# Recognizing a partly polar surface on a Vibrio DUF3024 protein

A binder approaching a surface where hydrocarbon, charge and exposed backbone lie side by side has to cover the nonpolar groups without depriving the polar ones of partners. That was the problem posed by the target here, a DUF3024 domain-containing protein from Vibrio, or possibly one domain of it.

Target sequence: MSVVNLILHQLEKAAELACHRRNQNLPFEVGTANYAVVEQGVVFMQNHYKMDSNHSDYSSVVAKITYTEHPLYWSLWLRQETQGTETWIPYEYLSGSRTLKEVIEVVVMDPHNSIWFQK

The binder was a 70-residue miniprotein.

Starting design: NLPPNARPIRRFPANTARESRRARRKARRRAAELRARGFRMEVERFEEDGERYVGVYFLGMTPALRRAMQ

The predicted pose of the binder on its target:
């Protein structure tokens, strides 16, 4: 019964394209964008690769998009680490939207350079 | 000039005077290349686990680059 997950499928396709747009336009030193599907959302991560012998490969979870279904609403969350504890906080410049495209564009463009880089 | 807790996207070892001069040269060259592509970049020294480095830091994209990506 796949019809019930059309919203999540829409989100997954949008997330895949968002990661592709970033990976095609940013220098490799930034790392590569990727995503994973979770319950009623997607999680974005930045994969970092060793540029010299002093670093190991690692991934950082950076953001997620979740949704509700009644009404349909898309929420954008950032991963924040405070004293070893990781939490999800709303993205202050656009915590949500009725339009998935608006949220995805913010993820792709990262206008404040605060979504894809740890602070 | 760096945000608190910024992490470099590239680092060059700088434990000796020779390494430090080479690291600064390489880091500045890469930063200039990326700035020419529309990226905001900084170069700064840092230490981690007793080792010294020169780091290249990515601070975001210029508005012009963001428009080109739309």
């Amino acid at each position: 019964m796949s019809v019930v997950n059309l919203i999540l499928h829409q989100l997954e396709k949008a997330a895949e394209l968002a990661c592709h747009r970033r990976n095609q336009n940013l220098p490799f030193e930034v790392g590569t964008a990727n995503y994973a599907v979770v319950e009623q959302g997607v999680v974005f991560m930045q994969n970092h690769y060793k540029m010299d012998s002093n670093h190991s490969d690692y991934s950082s979870v950076v953001a997620k998009i979740t949704y509700t279904e009644h009404p349909l609403y898309w929420s954008l969350w950032l991963r924040q680490e405070t004293q070893g504890t990781e939490t999800w906080i709303p993205y202050e410049y656009l915590s949500g939207s009725r339009t998935l495209k608006e949220v995805i564009e913010v993820v792709v463009m990262d206008p404040h350079n605060s979504i894809w880089f740890q602070k | 000039n760096l945000p608190p807790n910024a992490r470099p996207i590239r680092r060059f070892p700088a434990n000796t005077a020779r390494e430090s001069r080479r690291a600064r040269r390489k880091a500045r060259r890469r930063a200039a290349e990326l700035r020419a592509r529309g990226f905001r970049m900084e170069v700064e020294r840092f230490e981690e686990d007793g080792e010294r480095y020169v780091g290249v830091y990515f601070l975001g994209m210029t508005p012009a680059l963001r428009r080109a990506m739309q």

All structures and binding outcomes described here were computed, and none came from an assay.

The site included a target stretch running from R21 to V30, with the nonpolar L26 and P27 close to the acidic E29, and a second stretch containing M109, P111, H112, N113 and F117. Each trial made one replacement in the binder and was compared with the baseline, the best design up to that point.

## Helix 2 and strand 3

Trial 1 introduced R66I in the binder's second helix, and predicted binding was essentially unchanged. The arginine had lain against target M109 and P111, whereas isoleucine reached only P111. The positive charge thus seemed dispensable beside these nonpolar residues, although a short, branched side chain offered no advantage. The starting design remained the baseline.

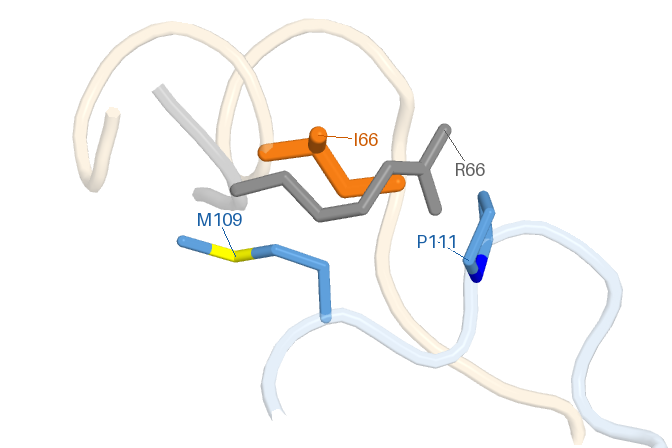
R66I is shown beside target M109 and P111, with the old side chain gray, the new one orange and target residues blue. In every panel, a dashed line is a polar contact in that particular model; the description keeps to bonds found in a majority of the models.

In trial 2, F58Y on strand 3 brought a predicted gain and became the baseline. Tyrosine met the same target residues as phenylalanine had, L26, V30 and F117, while binder M61 lost touch with target M109. An added hydroxyl can make an aromatic ring more comfortable at a partly exposed edge, but no new hydrogen bond appeared, and the contacts did not explain the improvement.

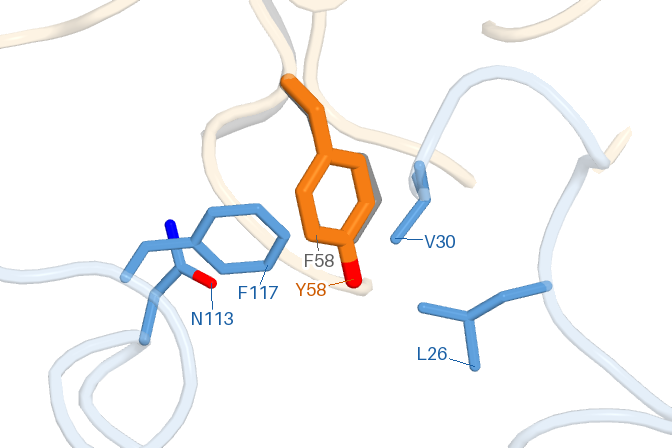
F58Y is shown with target L26, V30, N113 and F117.

Trial 3 placed M69F near the end of helix 2, and the variant was inferior by the score. Methionine had rested on target N25 and M109, and phenylalanine extended that contact to R21 and V108. Elsewhere, binder M61 regained target M109, but binder Y58 and M61 both left target L26, and binder R66 left P111. The rigid ring may have made room for itself at the expense of the neighboring packing.

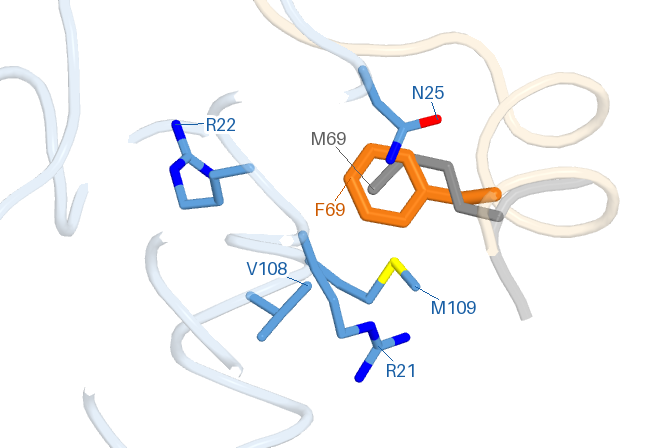
M69F is shown among target R21, R22, N25, V108 and M109.

## Helix 1 and strand 1

Trial 4, R30L in helix 1, caused a large predicted loss. The arginine had formed a salt bridge with target E29, and leucine made no lasting contact with the target. Binder R10 also lost its salt bridge and packing with E29, and picked up target M51. The carboxylate had evidently depended on both arginines, and a hydrocarbon side chain could not supply the missing charge.

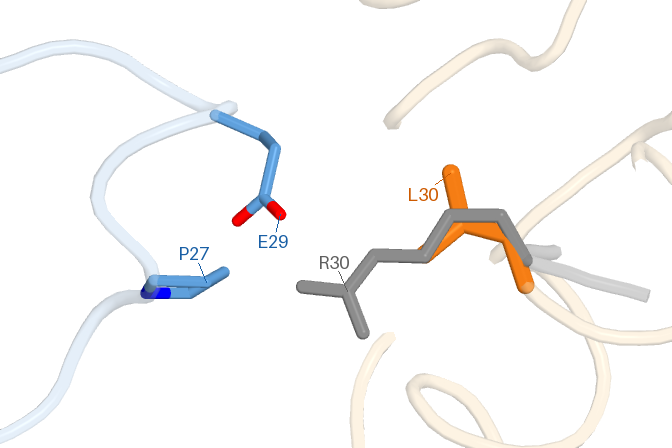
R30L is shown near target P27 and E29.

With P8V on strand 1, in trial 5, predicted affinity was higher, and the replacement was carried forward. Neither proline nor valine touched the target consistently. Nearby, however, binder N5 gained hydrogen bonds to target H112 and N113, and binder R7 settled against F117. In exchange, binder Y58 left target L26, binder R66 left P111, and the backbone of binder L59 released N113. Valine favors strand geometry and restores the backbone NH that proline lacks, so it may have acted indirectly by repositioning its neighbors.

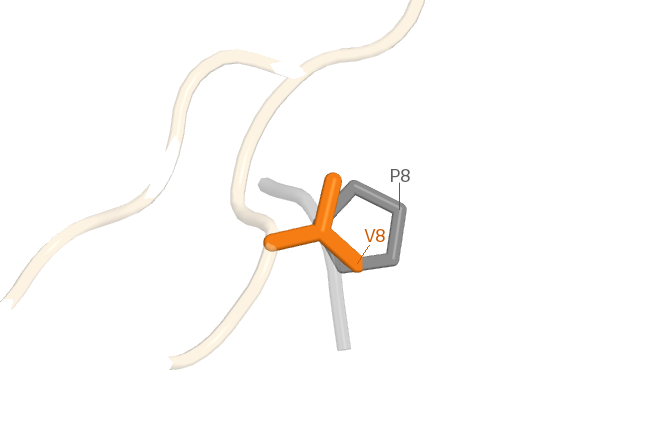
P8V is shown with no target residue close enough to be drawn.

Trial 6 tested R37A in helix 1, and predicted binding was reduced. In the baseline, this arginine hydrogen-bonded to the backbone of target N25. Alanine had neither the reach nor a side-chain donor, and it stayed clear of the target. The bond from binder N5 to target H112 also disappeared, so the cost could not be assigned to the local bond alone.

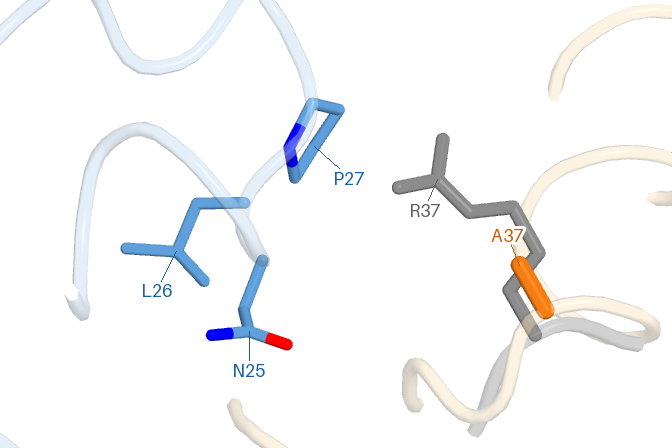
R37A is shown beside target N25, L26 and P27.

I9Y, on strand 1 in trial 7, was predicted to be severely damaging. Isoleucine had fitted against target E29 and V30, but with tyrosine the complex could not be modelled in any reliable arrangement. There were therefore no new contacts to interpret. A plausible reading was that the space suited a compact aliphatic group and could not accept a long ring.

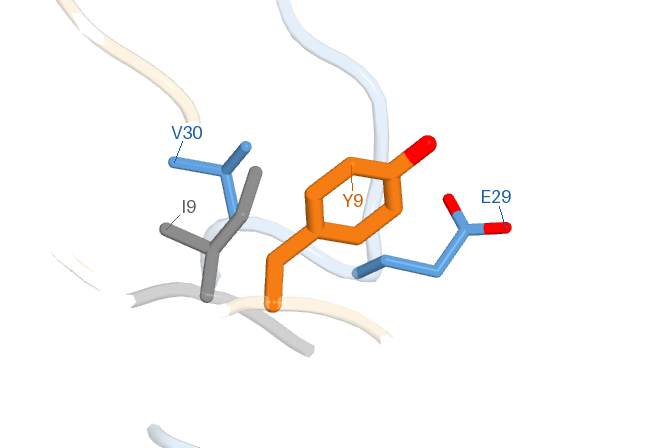
I9Y is shown with target E29 and V30.

Trial 8 made R10Y at the next position, and predicted affinity was much lower. Arginine had contacted target E29 and M51 and formed a salt bridge with E29. Tyrosine still lay against E29 and hydrogen-bonded to it, but carried no charge. Other contacts rearranged: binder P4 reached target K119 and binder R7 bonded to H48, while binder R37 and Y58 lost their bonds to N25 and N113, respectively. As in trial 4, the result suggested that E29 needed cationic partners, for which a neutral donor was a poor substitute.

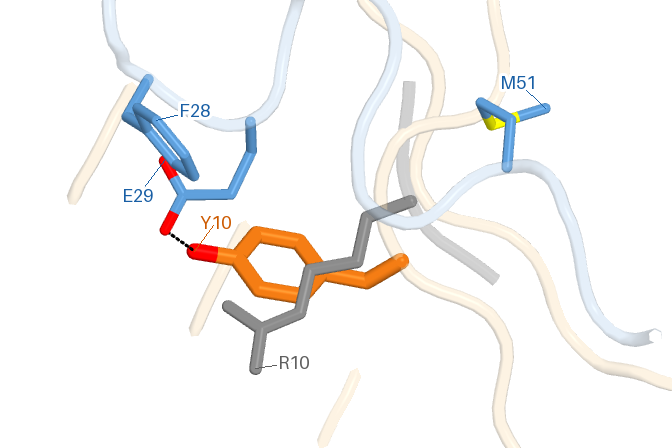
R10Y is shown with target F28, E29 and M51.

## The C-terminal end and the contacts around target N113

In trial 9, M69S was far inferior by the score. The baseline methionine lay against target N25 and M109, and its backbone hydrogen-bonded to R21. Serine kept only the M109 contact, and binder R37 lost its bond to target N25. A small polar group probably left too much of this patch uncovered.

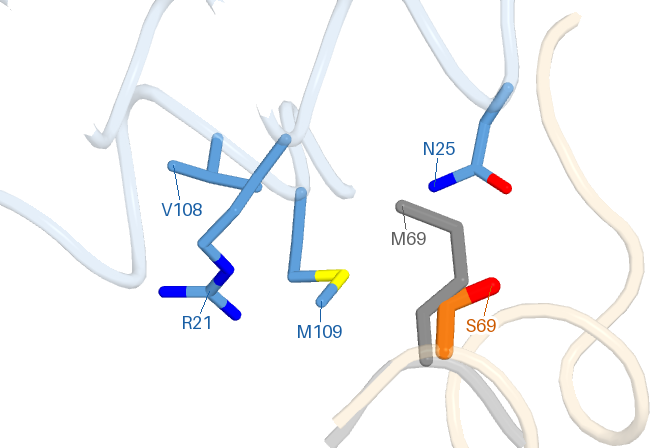
M69S is shown with target R21, N25, V108 and M109.

Trial 10 tried M69Q, which gave a predicted loss. Glutamine reproduced methionine's contacts with target N25 and M109, along with the backbone bond to R21. Binder R66 regained target P111, while binder R37 again let go of N25. Similar length was apparently insufficient, perhaps because an amide is costlier to remove from water than a thioether. Together with phenylalanine and serine, this pointed to a need for a long, flexible, nonpolar side chain.

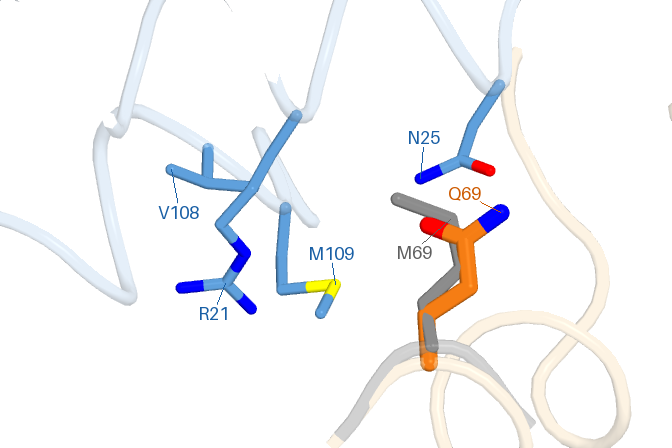
M69Q is shown with target R21, N25, V108 and M109.

Predicted binding was reduced by Y58L on strand 3 in trial 11. Tyrosine had by then been contacting target V30, N113 and F117, with a backbone hydrogen bond to N113. Leucine retained V30 and F117 but lost N113, and the binder shifted on the target. Binder N5 traded its bonds to target H112 and N113 for one to F117, while binder R7 left F117 and bonded to V30 and H48. The broad ring may have helped to fix the binder's position.

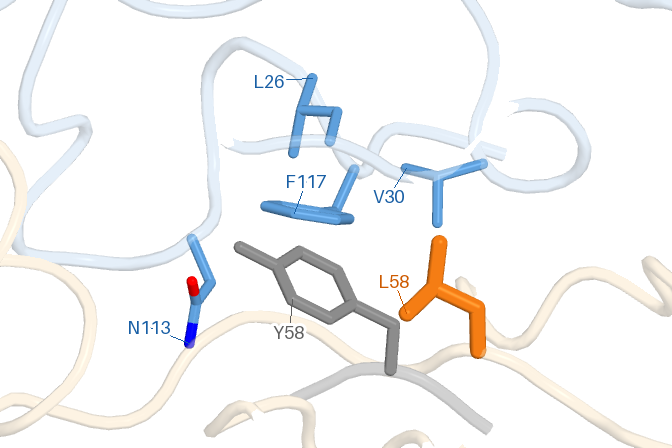
Y58L is shown with target L26, V30, N113 and F117.

N5D, in the binder's N-terminal loop, was predicted to be tolerated in trial 12, and the baseline stood. Aspartate lacks asparagine's side-chain donor, and the bond to the target H112 backbone vanished, as did the packing against N113. The residue's own backbone bond to N113 survived. Binder R7 and L59 also bonded to target N113, while binder Y58 gave up its bond there and moved from V30 to L26. This polar network seemed able to exchange partners at little net cost.

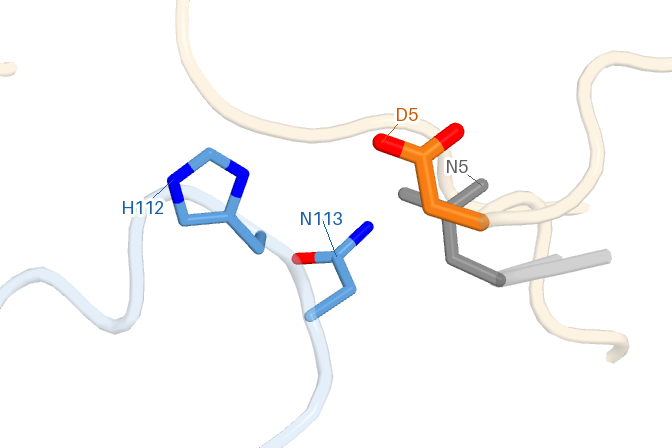
N5D is shown beside target H112 and N113.

Trial 13 changed the terminal residue with Q70Y, and predicted affinity was lower. Glutamine had only grazed target R21 and M109, whereas tyrosine leaned on E105. Meanwhile, binder M69 lost its backbone bond to target R21, and binder R10 lost M51. A ring against an acidic side chain may have been poor compensation for disturbing the adjacent methionine.

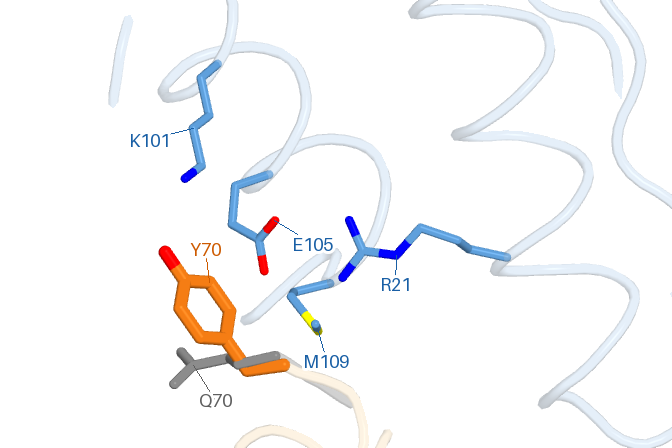
Q70Y is shown with target R21, K101, E105 and M109.

## Strand 2 and the two helices

Trial 14 introduced F39Y on strand 2, with a large predicted loss. Phenylalanine had covered target L26 and P27. Tyrosine kept both, added N25, and hydrogen-bonded to the backbones of N25 and L26. Binder M61 and L59 gained contacts with target N25 and N113, respectively, but binder R37 lost its bond to N25 and binder Y58 detached from N113. The hydroxyl may have intruded on a closely fitted spot, although the contacts did not account for so large a penalty.

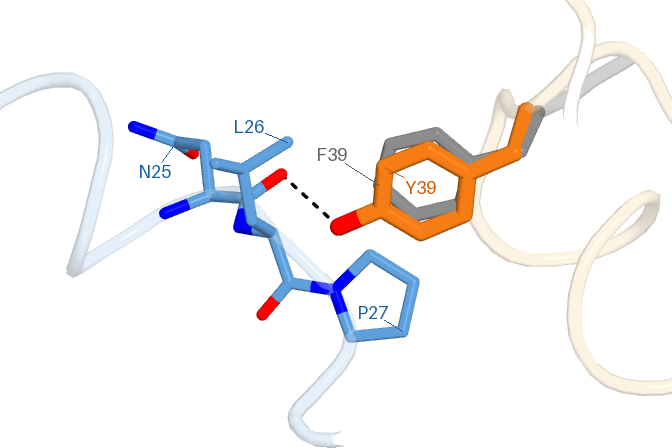
F39Y is shown with target N25, L26 and P27.

In trial 15, R66M in helix 2 was predicted to be advantageous, and it entered the baseline. Arginine had been touching only target M109, whereas methionine spanned M109 and P111. Binder R10 lost its contact with target M51. Methionine plausibly offered a flexible reach across this nonpolar pair without bringing a charge into it. The shorter isoleucine had reached only P111 in trial 1, though against a different baseline.

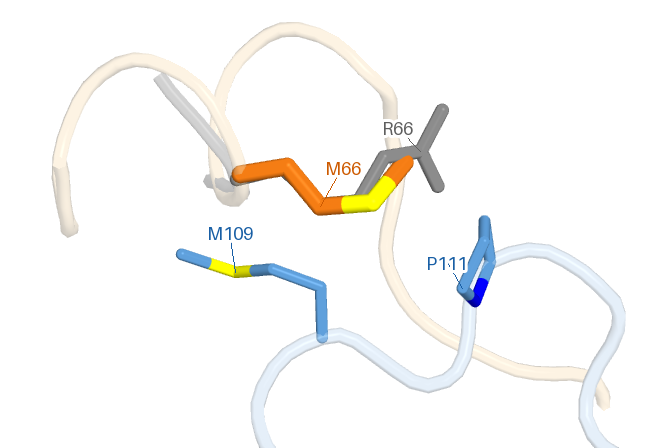
R66M is shown beside target M109 and P111.

Trial 16, E48D on strand 2, left predicted binding about the same and was not retained. Neither acid made a persistent contact with the target. Shortening the side chain while keeping its charge was understandably of little consequence away from the interface.

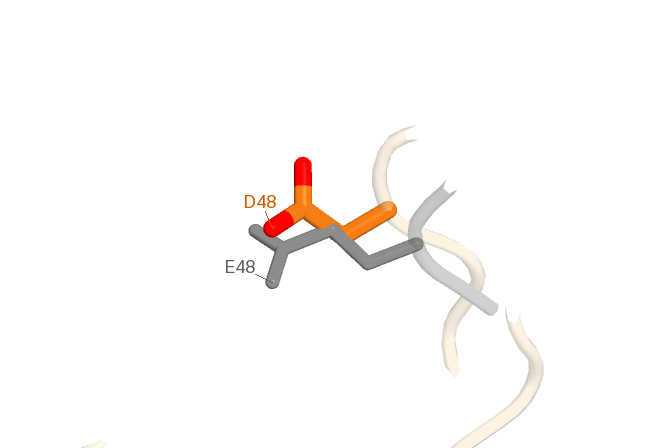
E48D is shown with no target residue near enough to be drawn.

F39L in trial 17 was level with the baseline by the score, so phenylalanine stayed. Leucine held target P27 but no longer reached L26. Binder R10 regained target M51, and binder R37 lost its bond to N25, which indicated that this bond could be spared in some settings. Compared with tyrosine, the result suggested that position 39 accepted a smaller nonpolar group much more readily than a longer, hydroxyl-bearing one.

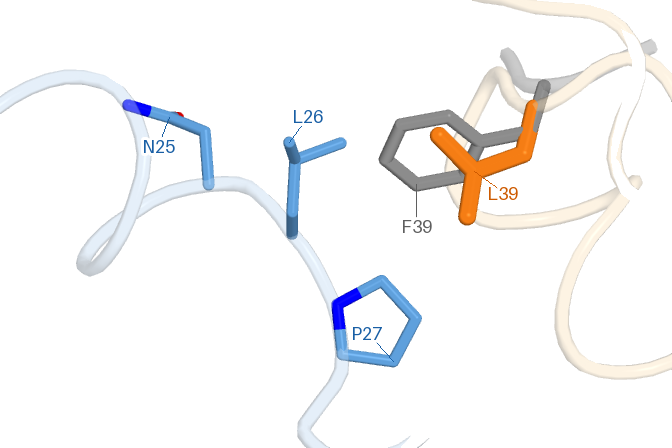
F39L is shown with target N25, L26 and P27.

Trial 18 reversed a charge in helix 1 with R28E, and predicted affinity hardly moved. Neither side chain engaged the target steadily, and the baseline was kept. The contrast with the nearby binder R30 suggested that charge on this helix mattered chiefly where it had a direct partner.

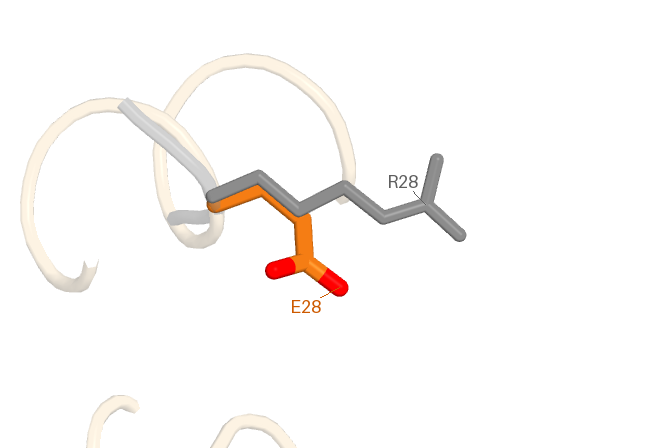
R28E is shown with no target residue within drawing range.

## The assembled interface

The best design was the one from trial 15, carrying P8V, F58Y and R66M. It was far superior to the starting design by the score, and its interface was predicted with confidence.

Final design: NLPPNARVIRRFPANTARESRRARRKARRRAAELRARGFRMEVERFEEDGERYVGVYYLGMTPALMRAMQ

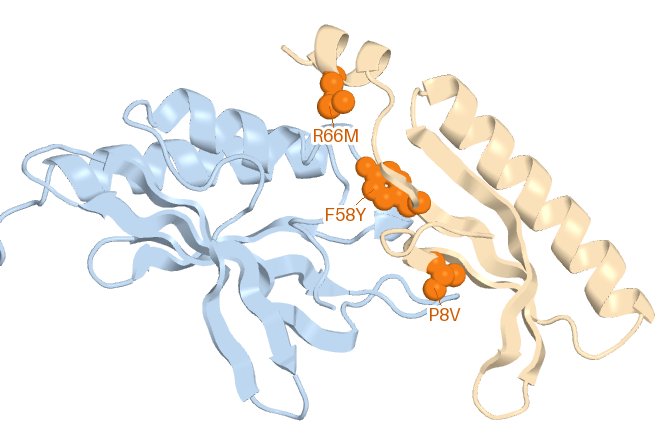
The whole final complex is shown with the target pale blue, the binder pale orange and the side chains that differ from the start as orange spheres.

The predictions favored positive charge at binder positions 10 and 30, where arginines paired with target E29, and a compact aliphatic residue at position 9 against E29 and V30. Over target L26 and P27, they favored a nonpolar side chain at binder position 39, either phenylalanine or leucine. Binder L34 also covered P27 but was never varied. Arginine was preferred to alanine at binder position 37, beside the target N25 backbone.

Tyrosine was the preferred residue at binder position 58, against target V30 and N113. Flexible, nonpolar methionines suited binder positions 66 and 69, which together covered target N25, M109 and P111. Valine at binder position 8 appeared to support the interface without touching it, while positions 5, 28 and 48 tolerated the replacements tried.

The predictions weighed against removing either charge beside target E29, against tyrosine at binder positions 9, 39 or 70, against leucine at 58, and against a polar or aromatic residue at 69. Extra contacts did not reliably help, and the favored side chains were those that fitted their own patch while leaving the main neighboring interactions in place.